# A nanobody against an NlpE-like protein, swap by swap

A tyrosine sat in a loop of our target, an NlpE-like protein, at a site combining hydrophobic side chains with a lysine, an arginine and several asparagines. The structures and binding outcomes we followed all came from computer prediction, with nothing measured.

The target: MSKLKIGSLLLFLFLGLNHGFSQTYKFKTTGLSVSVKEGKGKFGDWSELKPVSILVNLDTNKNRIVIYSEVIQLFEIIESLPVEESTTDLVYPFVCKDNNGEDCTLSFITRKKQDNRKQLYVKYEDRVFAYNIVNFE

The starting nanobody: QVQLVESGGGLVQAGGSLRLSCAASGSNSDIPIQGWYRQAPGKERELVAAIVSDGSSPYYADSVKGRFTISRDNAKNTVYLQMNSLKPEDTAVYYCAAVSFTRGPNYWGQGTQVTVSS

Predicted complex (target, then binder):
């Protein structure tokens, strides 16, 4: 059983999609907020939540995530990290390189104590983009 | 690096069809995503359609679904946009774009004018 099999099964349960590994998963964003790292190495206050409606496509078989914003954002998945679960959150983290060659981590999050609402964090060394998302078909 | 050349634009009556072509050339031809954008006068540029290199699950904007088809000919390193049932609101300059993993800015063609008369 490959290392991806366990992660893929949990992602299937998280996303509510049909049985199968390495499938394409689609989401629609509903909002975006940004936090920027401050001089002490801490991320600052979140920006005002901006309504955005953008398609996000995750393909674990082809190791890519695409955000179909006005300028297409393409992420190569370098490594699928172990699923992180706590009493409040379920997190699927992906180590990525974006289409400018910058290292980042994309995390698909379920907020278990907030009616299982879903988010996508795109985290760079000095900035984080937090998208609110919903499943999309 | 990568050069994109669009062709196939022109004047067409409403209800008609056009096929746009985007030929890619350059030293690195591994381009995982190509797309078509359009910009009408006084409006912001919008993504119309995009295709990944393996041809799976092409993307279409809601305004063109069912009327436009994006496809790729890997032997010619060319991406096509077949535009059917054209409407005056499709009038715009259409730009081909490419997104690559090889580190660099997105690449844009010079654009091709599509004018749909009523």
């Amino acid at each position: 059983m490959s290392k991806l099999k366990i992660g893929s099964l949990l992602l299937f349960l998280f996303l509510g999609l049909n049985h199968g590994f390495s499938q394409t998963y689609k989401f629609k964003t509903t909002g975006l907020s940004v936090s920027v790292k401050e001089g002490k190495g801490k991320f600052g206050d979140w920006s005002e939540l901006k309504p955005v409606s953008i398609l996000v496509n995750l393909d674990t078989n082809k190791n890519r995530i695409v955000i179909y914003s006005e300028v297409i954002q393409l992420f190569e998945i370098i490594e699928s990290l172990p699923v992180e679960e706590s009493t409040t959150d379920l997190v699927y983290p992906f180590v990525c390189k974006d289409n400018n060659g910058e290292d980042c981590t994309l995390s698909f999050i379920t907020r278990k104590k907030q009616d299982n609402r879903k988010q996508l964090y795109v985290k760079y060394e000095d900035r984080v983009f937090a998208y609110n998302i919903v499943n999309f078909e | 690096q990568v050069q994109l050349v669009e062709s196939g634009g022109g004047l067409v009556q409403a209800g008609g069809s056009l096929r746009l072509s985007c030929a890619a050339s350059g030293s690195n031809s591994d381009i995982p995503i190509q797309g078509w954008y359009r910009q009408a006068p006084g409006k912001e540029r919008e993504l119309v359609a995009a295709i990944v290199s393996d041809g799976s699950s092409p993307y279409y904007a809601d305004s063109v679904k069912g009327r436009f088809t994006i496809s790729r000919d890997n032997a010619k390193n060319t991406v096509y946009l077949q535009m059917n049932s054209l409407k005056p609101e499709d009038t715009a300059v259409y730009y081909c774009a490419a997104v690559s993993f090889t580190r660099g800015p997105n690449y844009w063609g010079q654009g091709t004018q599509v004018t749909v008369s009523s």

Numbering ran sequentially along each chain, with no antibody scheme. Every swap was made in the binder, on the best design so far, which I'll call the reference.

## 1. Positions 50 and 100

With valine in place of Ala50 and glutamine in place of Ser100, the binder's predicted hold loosened. Ala50, in CDR2, had rested against target Tyr68, while Ser100, in CDR3, grazed target Asn99. Crowding was possible, but the variant gave no reliable pose to check.

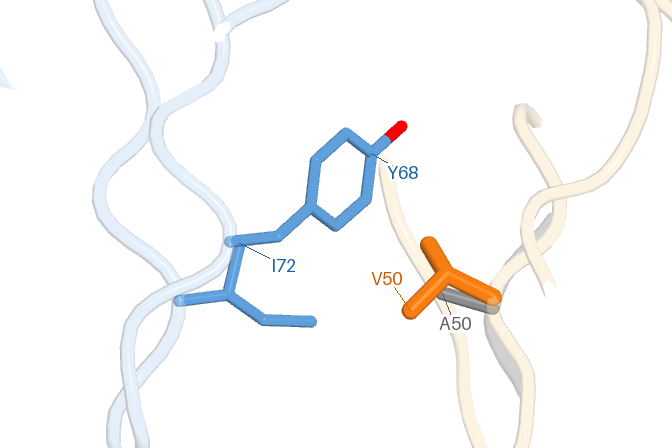
Valine (orange) in place of Ala50 (gray), overlaid on the earlier pose, with target Tyr68 and Ile72 (blue). Only one of the repeated predictions is pictured each time, with dashes for its possible hydrogen bonds; the text counts only contacts that most of the models share.

## 2. Positions 33 and 99

For tyrosine in place of Ile33 and phenylalanine in place of Val99, predicted binding went downward. Ile33, in CDR1, had nestled against target Val66, Ile72 and Leu74, and Val99 against target Ile72 and Asn99. No dependable pose emerged; perhaps the rings were too bulky.

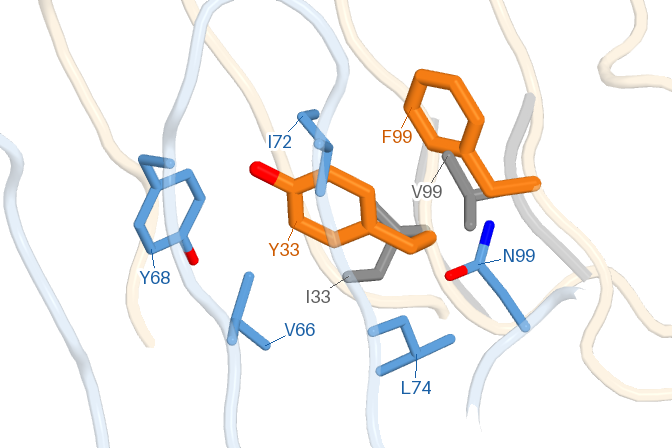
Tyrosine in place of Ile33 and phenylalanine in place of Val99, overlaid on the earlier pose near target Val66, Ile72 and Leu74.

## 3. Position 101

The binder bearing leucine in place of Phe101 was predicted to stick worse than the reference. The CDR3 ring had lain against target Leu74 and Glu76. Where the leucine sat was uncertain.

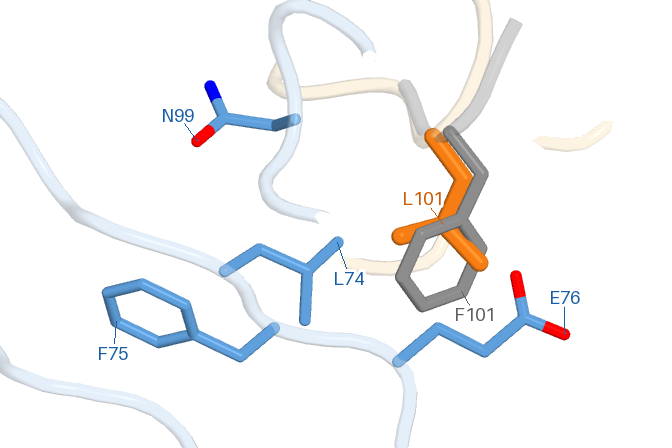
Leucine in place of Phe101, with target Leu74 and Glu76.

## 4. Positions 101 and 104

Carrying leucine in place of Phe101 and proline in place of Gly104, the binder was impaired in modelled binding. Gly104 had brushed target Asn100. Proline restricts a backbone, but with no trustworthy pose, and leucine already unfavorable alone, its contribution stayed unclear.

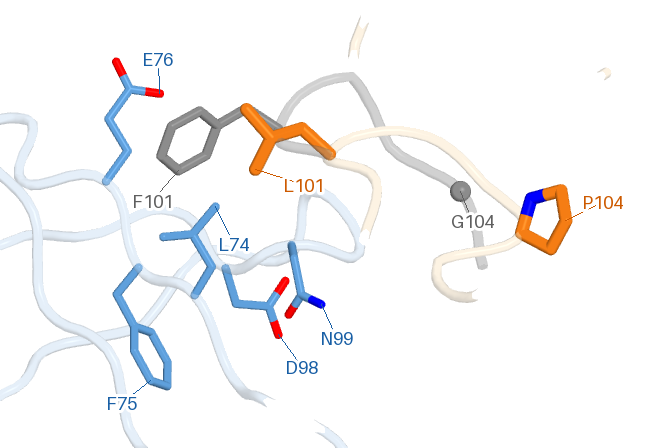
Leucine in place of Phe101 and proline in place of Gly104, with target Leu74, Glu76 and Asn99.

## 5. Position 101

For this binder, isoleucine in place of Phe101 hindered predicted binding. The variant could not be placed reliably. In this version of the loop, a branched side chain apparently substituted poorly for the flat ring against target Leu74.

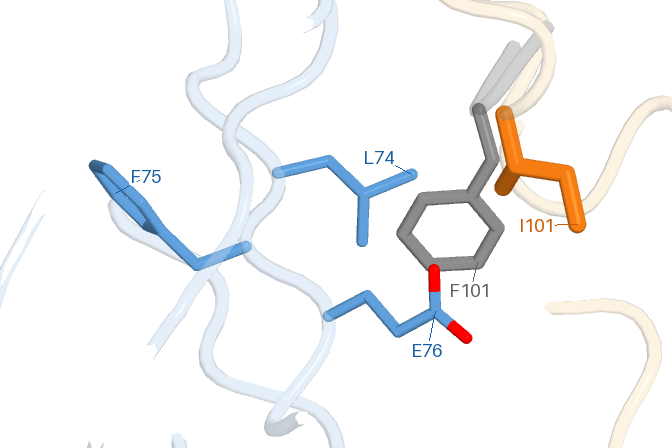
Isoleucine in place of Phe101, overlaid on the earlier pose near target Leu74, Phe75 and Glu76.

## 6. Positions 56 and 101

Relative to the reference, tyrosine in place of Ser56 and leucine in place of Phe101 seemed to disfavor the modelled complex. Ser56, in CDR2, had hydrogen-bonded to target Arg64. The new contacts were unresolved, and the leucine alone might have sufficed.

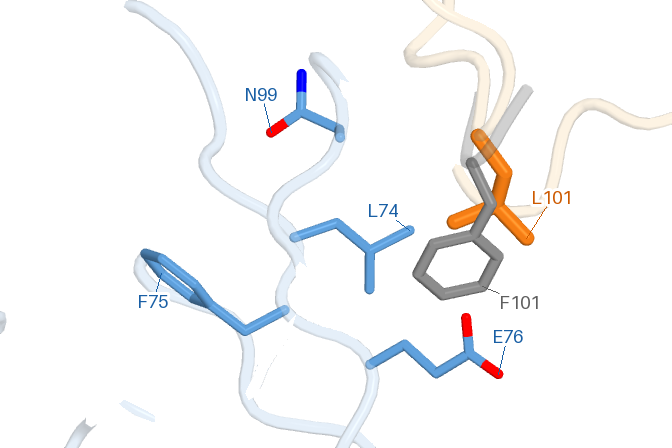
Leucine in place of Phe101, with target Leu74, Phe75 and Glu76.

## 7. Positions 59 and 104

With glycine in place of Tyr59 and tyrosine in place of Gly104, the computed hold weakened. Tyr59 had covered target Leu55 and Tyr68 with a ring that glycine lacks. Without a settled pose, that loss could not be separated from added bulk near target Asn100.

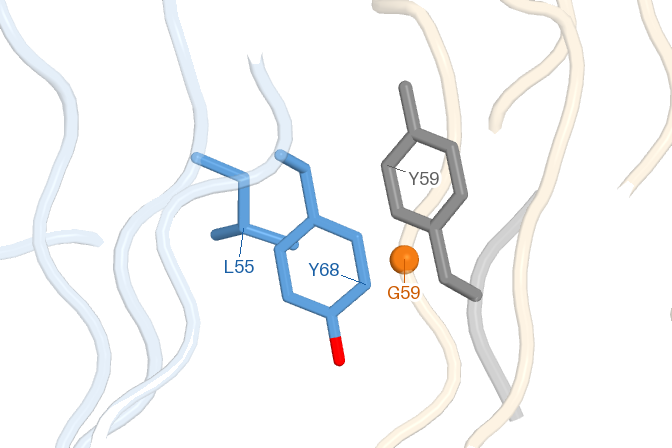
Glycine in place of Tyr59, with target Leu55 and Tyr68.

## 8. Position 54

Glutamine in place of Asp54 sent predicted binding downward. The CDR2 aspartate had formed salt bridges with target Lys62 and Arg64. Losing its charge was a plausible cause, though the new arrangement was uncertain.

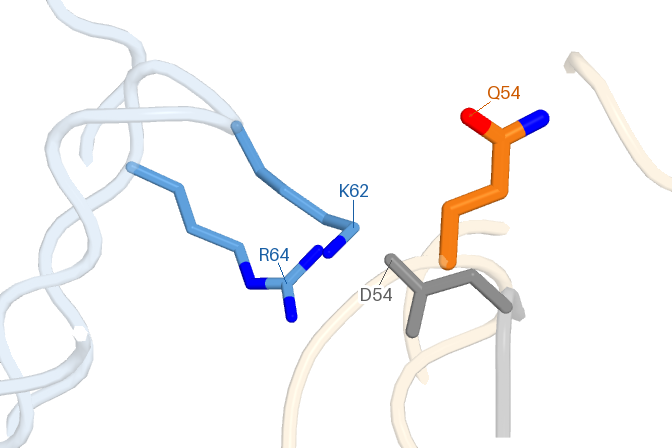
Glutamine in place of Asp54, overlaid on the earlier pose near target Lys62 and Arg64.

## 9. Position 33

The variant bearing lysine in place of Ile33 was expected to stick less well than the reference. It found no convincing pose, probably because a charge was costly to bury against target Val66, Ile72 and Leu74.

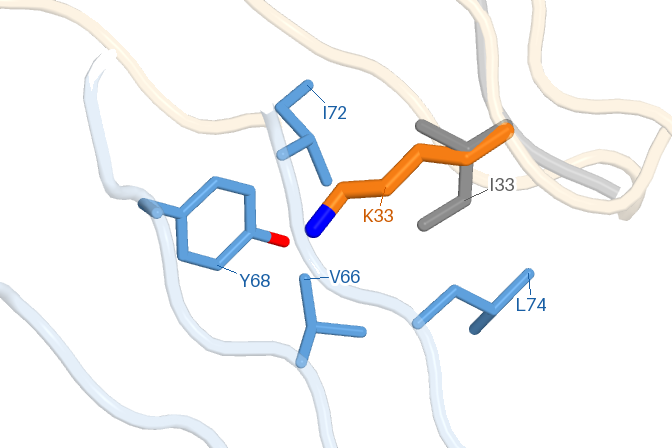
Lysine in place of Ile33, overlaid on the earlier pose near target Val66, Ile72 and Leu74.

## 10. Position 52

Carrying glutamine in place of Val52, the binder was greatly improved in predicted binding. The CDR2 valine had simply leaned on target Arg64, whereas glutamine hydrogen-bonded to both Arg64 and Lys62. Binder Ser56 also gained a hydrogen bond to target Lys62, although binder Asp54 lost its salt bridge to target Arg64.

An amide oxygen accepts hydrogen bonds from basic side chains, which likely suited this patch better than hydrocarbon did. This variant became the reference.

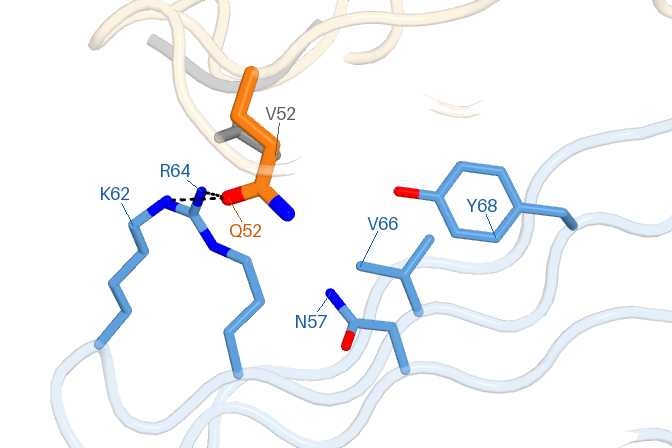
Glutamine in place of Val52, with target Lys62, Arg64 and Tyr68.

## 11. Position 55

For this binder, threonine in place of Gly55 was about neutral for computed binding. Neither residue touched the target steadily. Among other shifts, binder Gln52 traded its hydrogen bond to target Lys62 for bonds to target Asn57 and Tyr68. The swap was not kept.

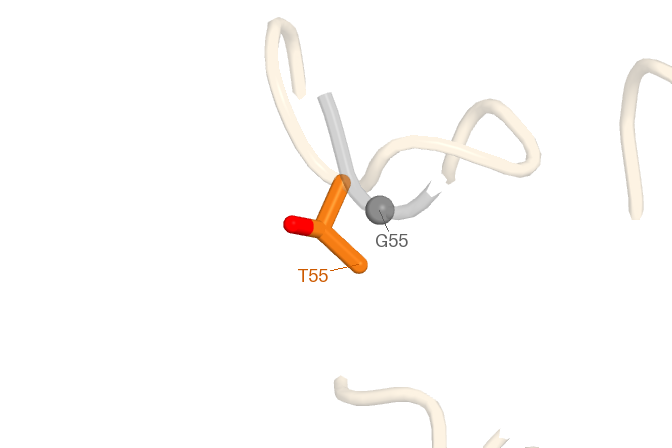
Threonine in place of Gly55, with no target residue near enough to draw.

## 12. Positions 59 and 100

Against the reference, tryptophan in place of Tyr59 and glutamate in place of Ser100 appeared to disfavor the predicted complex. Tryptophan still covered target Leu55 and Tyr68, and glutamate only skimmed target Leu74 and Asn99. Binder Thr102 gained contact with target Gly101, while binder Arg103 let go of target Asn100. These shifts singled out neither swap.

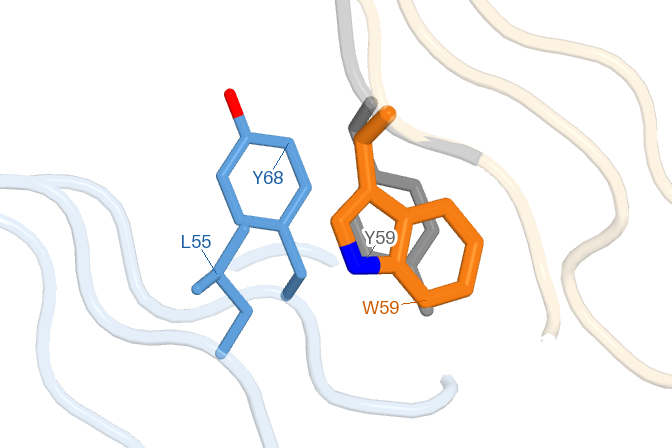
Tryptophan in place of Tyr59, with target Leu55 and Tyr68.

## 13. Positions 34 and 105

With methionine in place of Gln34 and glycine in place of Pro105, the predicted hold tightened. Position 34 made no lasting contact before or after. Pro105 had made none either, but the backbone of Gly105 hydrogen-bonded to target Asn99. Binder Tyr37 gained a bond to the backbone of target Ile72, and binder Gln52 one to target Tyr68, while binder Arg103 left target Asn100.

Glycine offers flexibility and a backbone NH that proline lacks, which may have helped CDR3 settle, though neither swap was tested alone. Both entered the reference.

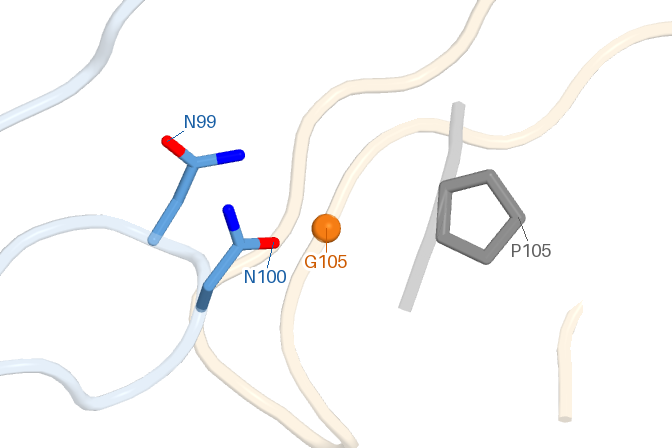
Glycine in place of Pro105, with target Asn99 and Asn100.

## 14. Positions 57 and 100

For lysine in place of Ser57 and aspartate in place of Ser100, the direction of modelled binding was downward. Lysine pressed against target Lys26, which serine had only grazed, and aspartate lightly touched target Leu74 and Asn99. Binder Asp54 also came near target Asp59, so repulsion between like charges may have contributed.

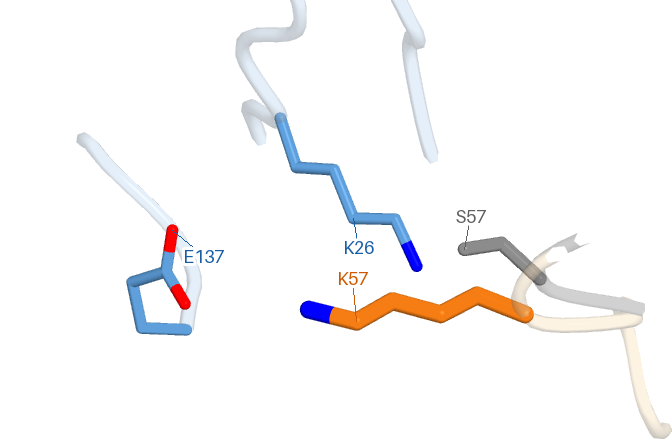
Lysine in place of Ser57, with target Lys26 and Glu137.

## 15. Positions 99 and 105

The binder bearing proline in place of both Val99 and Gly105 was predicted to stick far worse than the reference. Position 99 lost its packing against target Ile72 and Leu74, and position 105 its hydrogen bonds to target Asn99. The bonds recently gained by binder Tyr37 and Gln52 went too. Plausibly, the stiffened CDR3 could no longer follow the surface.

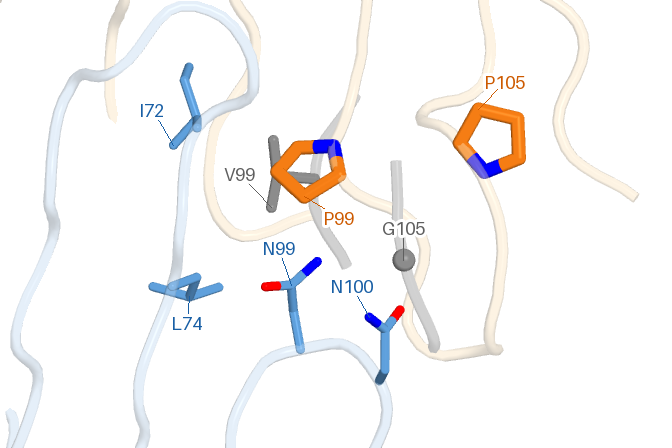
Proline in place of Val99 and Gly105, with target Ile72, Leu74 and Asn99.

## 16. Positions 101 and 103

Carrying alanine in place of Phe101 and glycine in place of Arg103, the binder improved in computed binding. The ring had covered target Leu74, Phe75 and Glu76, while alanine scarcely reached Leu74. But where Arg103 had lacked a steady partner, Gly103 bonded backbone to backbone with target Asn99. Binder Asn106 also gained a hydrogen bond to the backbone of target Ile72.

Recall that replacing Phe101 had fared badly earlier. In this altered loop, backbone bonding may have outweighed the lost packing. The pair joined the reference.

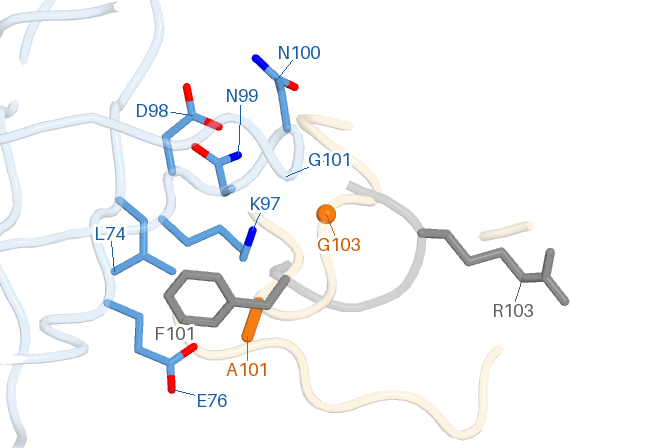
Alanine in place of Phe101 and glycine in place of Arg103, with target Leu74, Glu76 and Asn99.

## 17. Positions 55 and 106

Relative to the reference, threonine in place of Gly55 and arginine in place of Asn106 seemed to disfavor the modelled complex strongly. Threonine again made no steady contact. Arginine retained hydrogen bonds to target Ile72 and Asn99 and added packing against target Val71.

Elsewhere, binder Gln52 and Ser56 lost their bonds to target Lys62, binder Gly105 lost one to target Asn99, and binder Asp54 approached target Asp59. Threonine alone had been neutral in an earlier reference, which cast suspicion on arginine without proving it responsible.

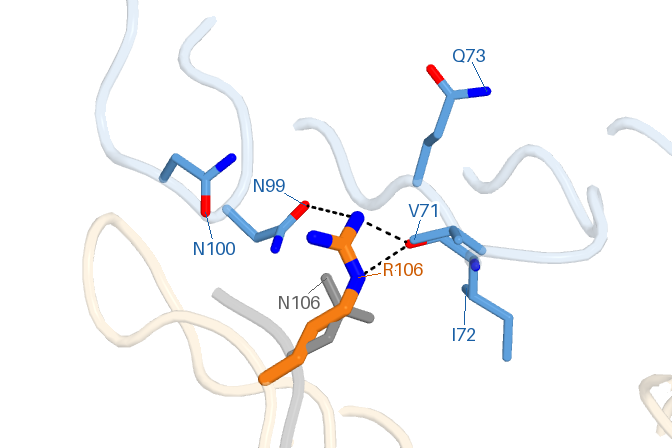
Arginine in place of Asn106, with target Val71, Ile72 and Asn99.

## What the target wanted

Variant 16 was the best, with far better predicted binding than the start. It carried forward Met34, Gln52, Ala101, Gly103 and Gly105.

Its sequence: QVQLVESGGGLVQAGGSLRLSCAASGSNSDIPIMGWYRQAPGKERELVAAIQSDGSSPYYADSVKGRFTISRDNAKNTVYLQMNSLKPEDTAVYYCAAVSATGGGNYWGQGTQVTVSS

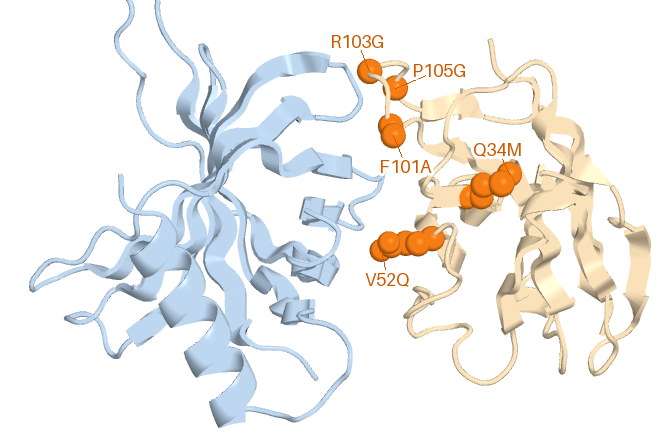
The final complex, with the target pale blue, the binder pale orange and the changed side chains as orange spheres.

The predictions favored compact hydrophobic residues at binder positions 33 and 99, against the target's Val66, Ile72 and Leu74 patch, with the binder's small Ala50 and aromatic Tyr59 beside target Tyr68. Facing target Lys62 and Arg64, they favored polar or acidic partners in CDR2: Gln52, the clearest single gain, alongside Asp54 and Ser56. In CDR3, they favored glycines at 103 to 105, offering backbone to target Asn99, while binder Asn106 and Tyr37 held the backbone of target Ile72.

They argued against lysine at binder position 33 and against neutralizing Asp54. With less certainty, because those swaps came in pairs, they also discouraged bulky rings at 33 and 99, prolines in CDR3, arginine at 106, and a positive charge facing target Lys26.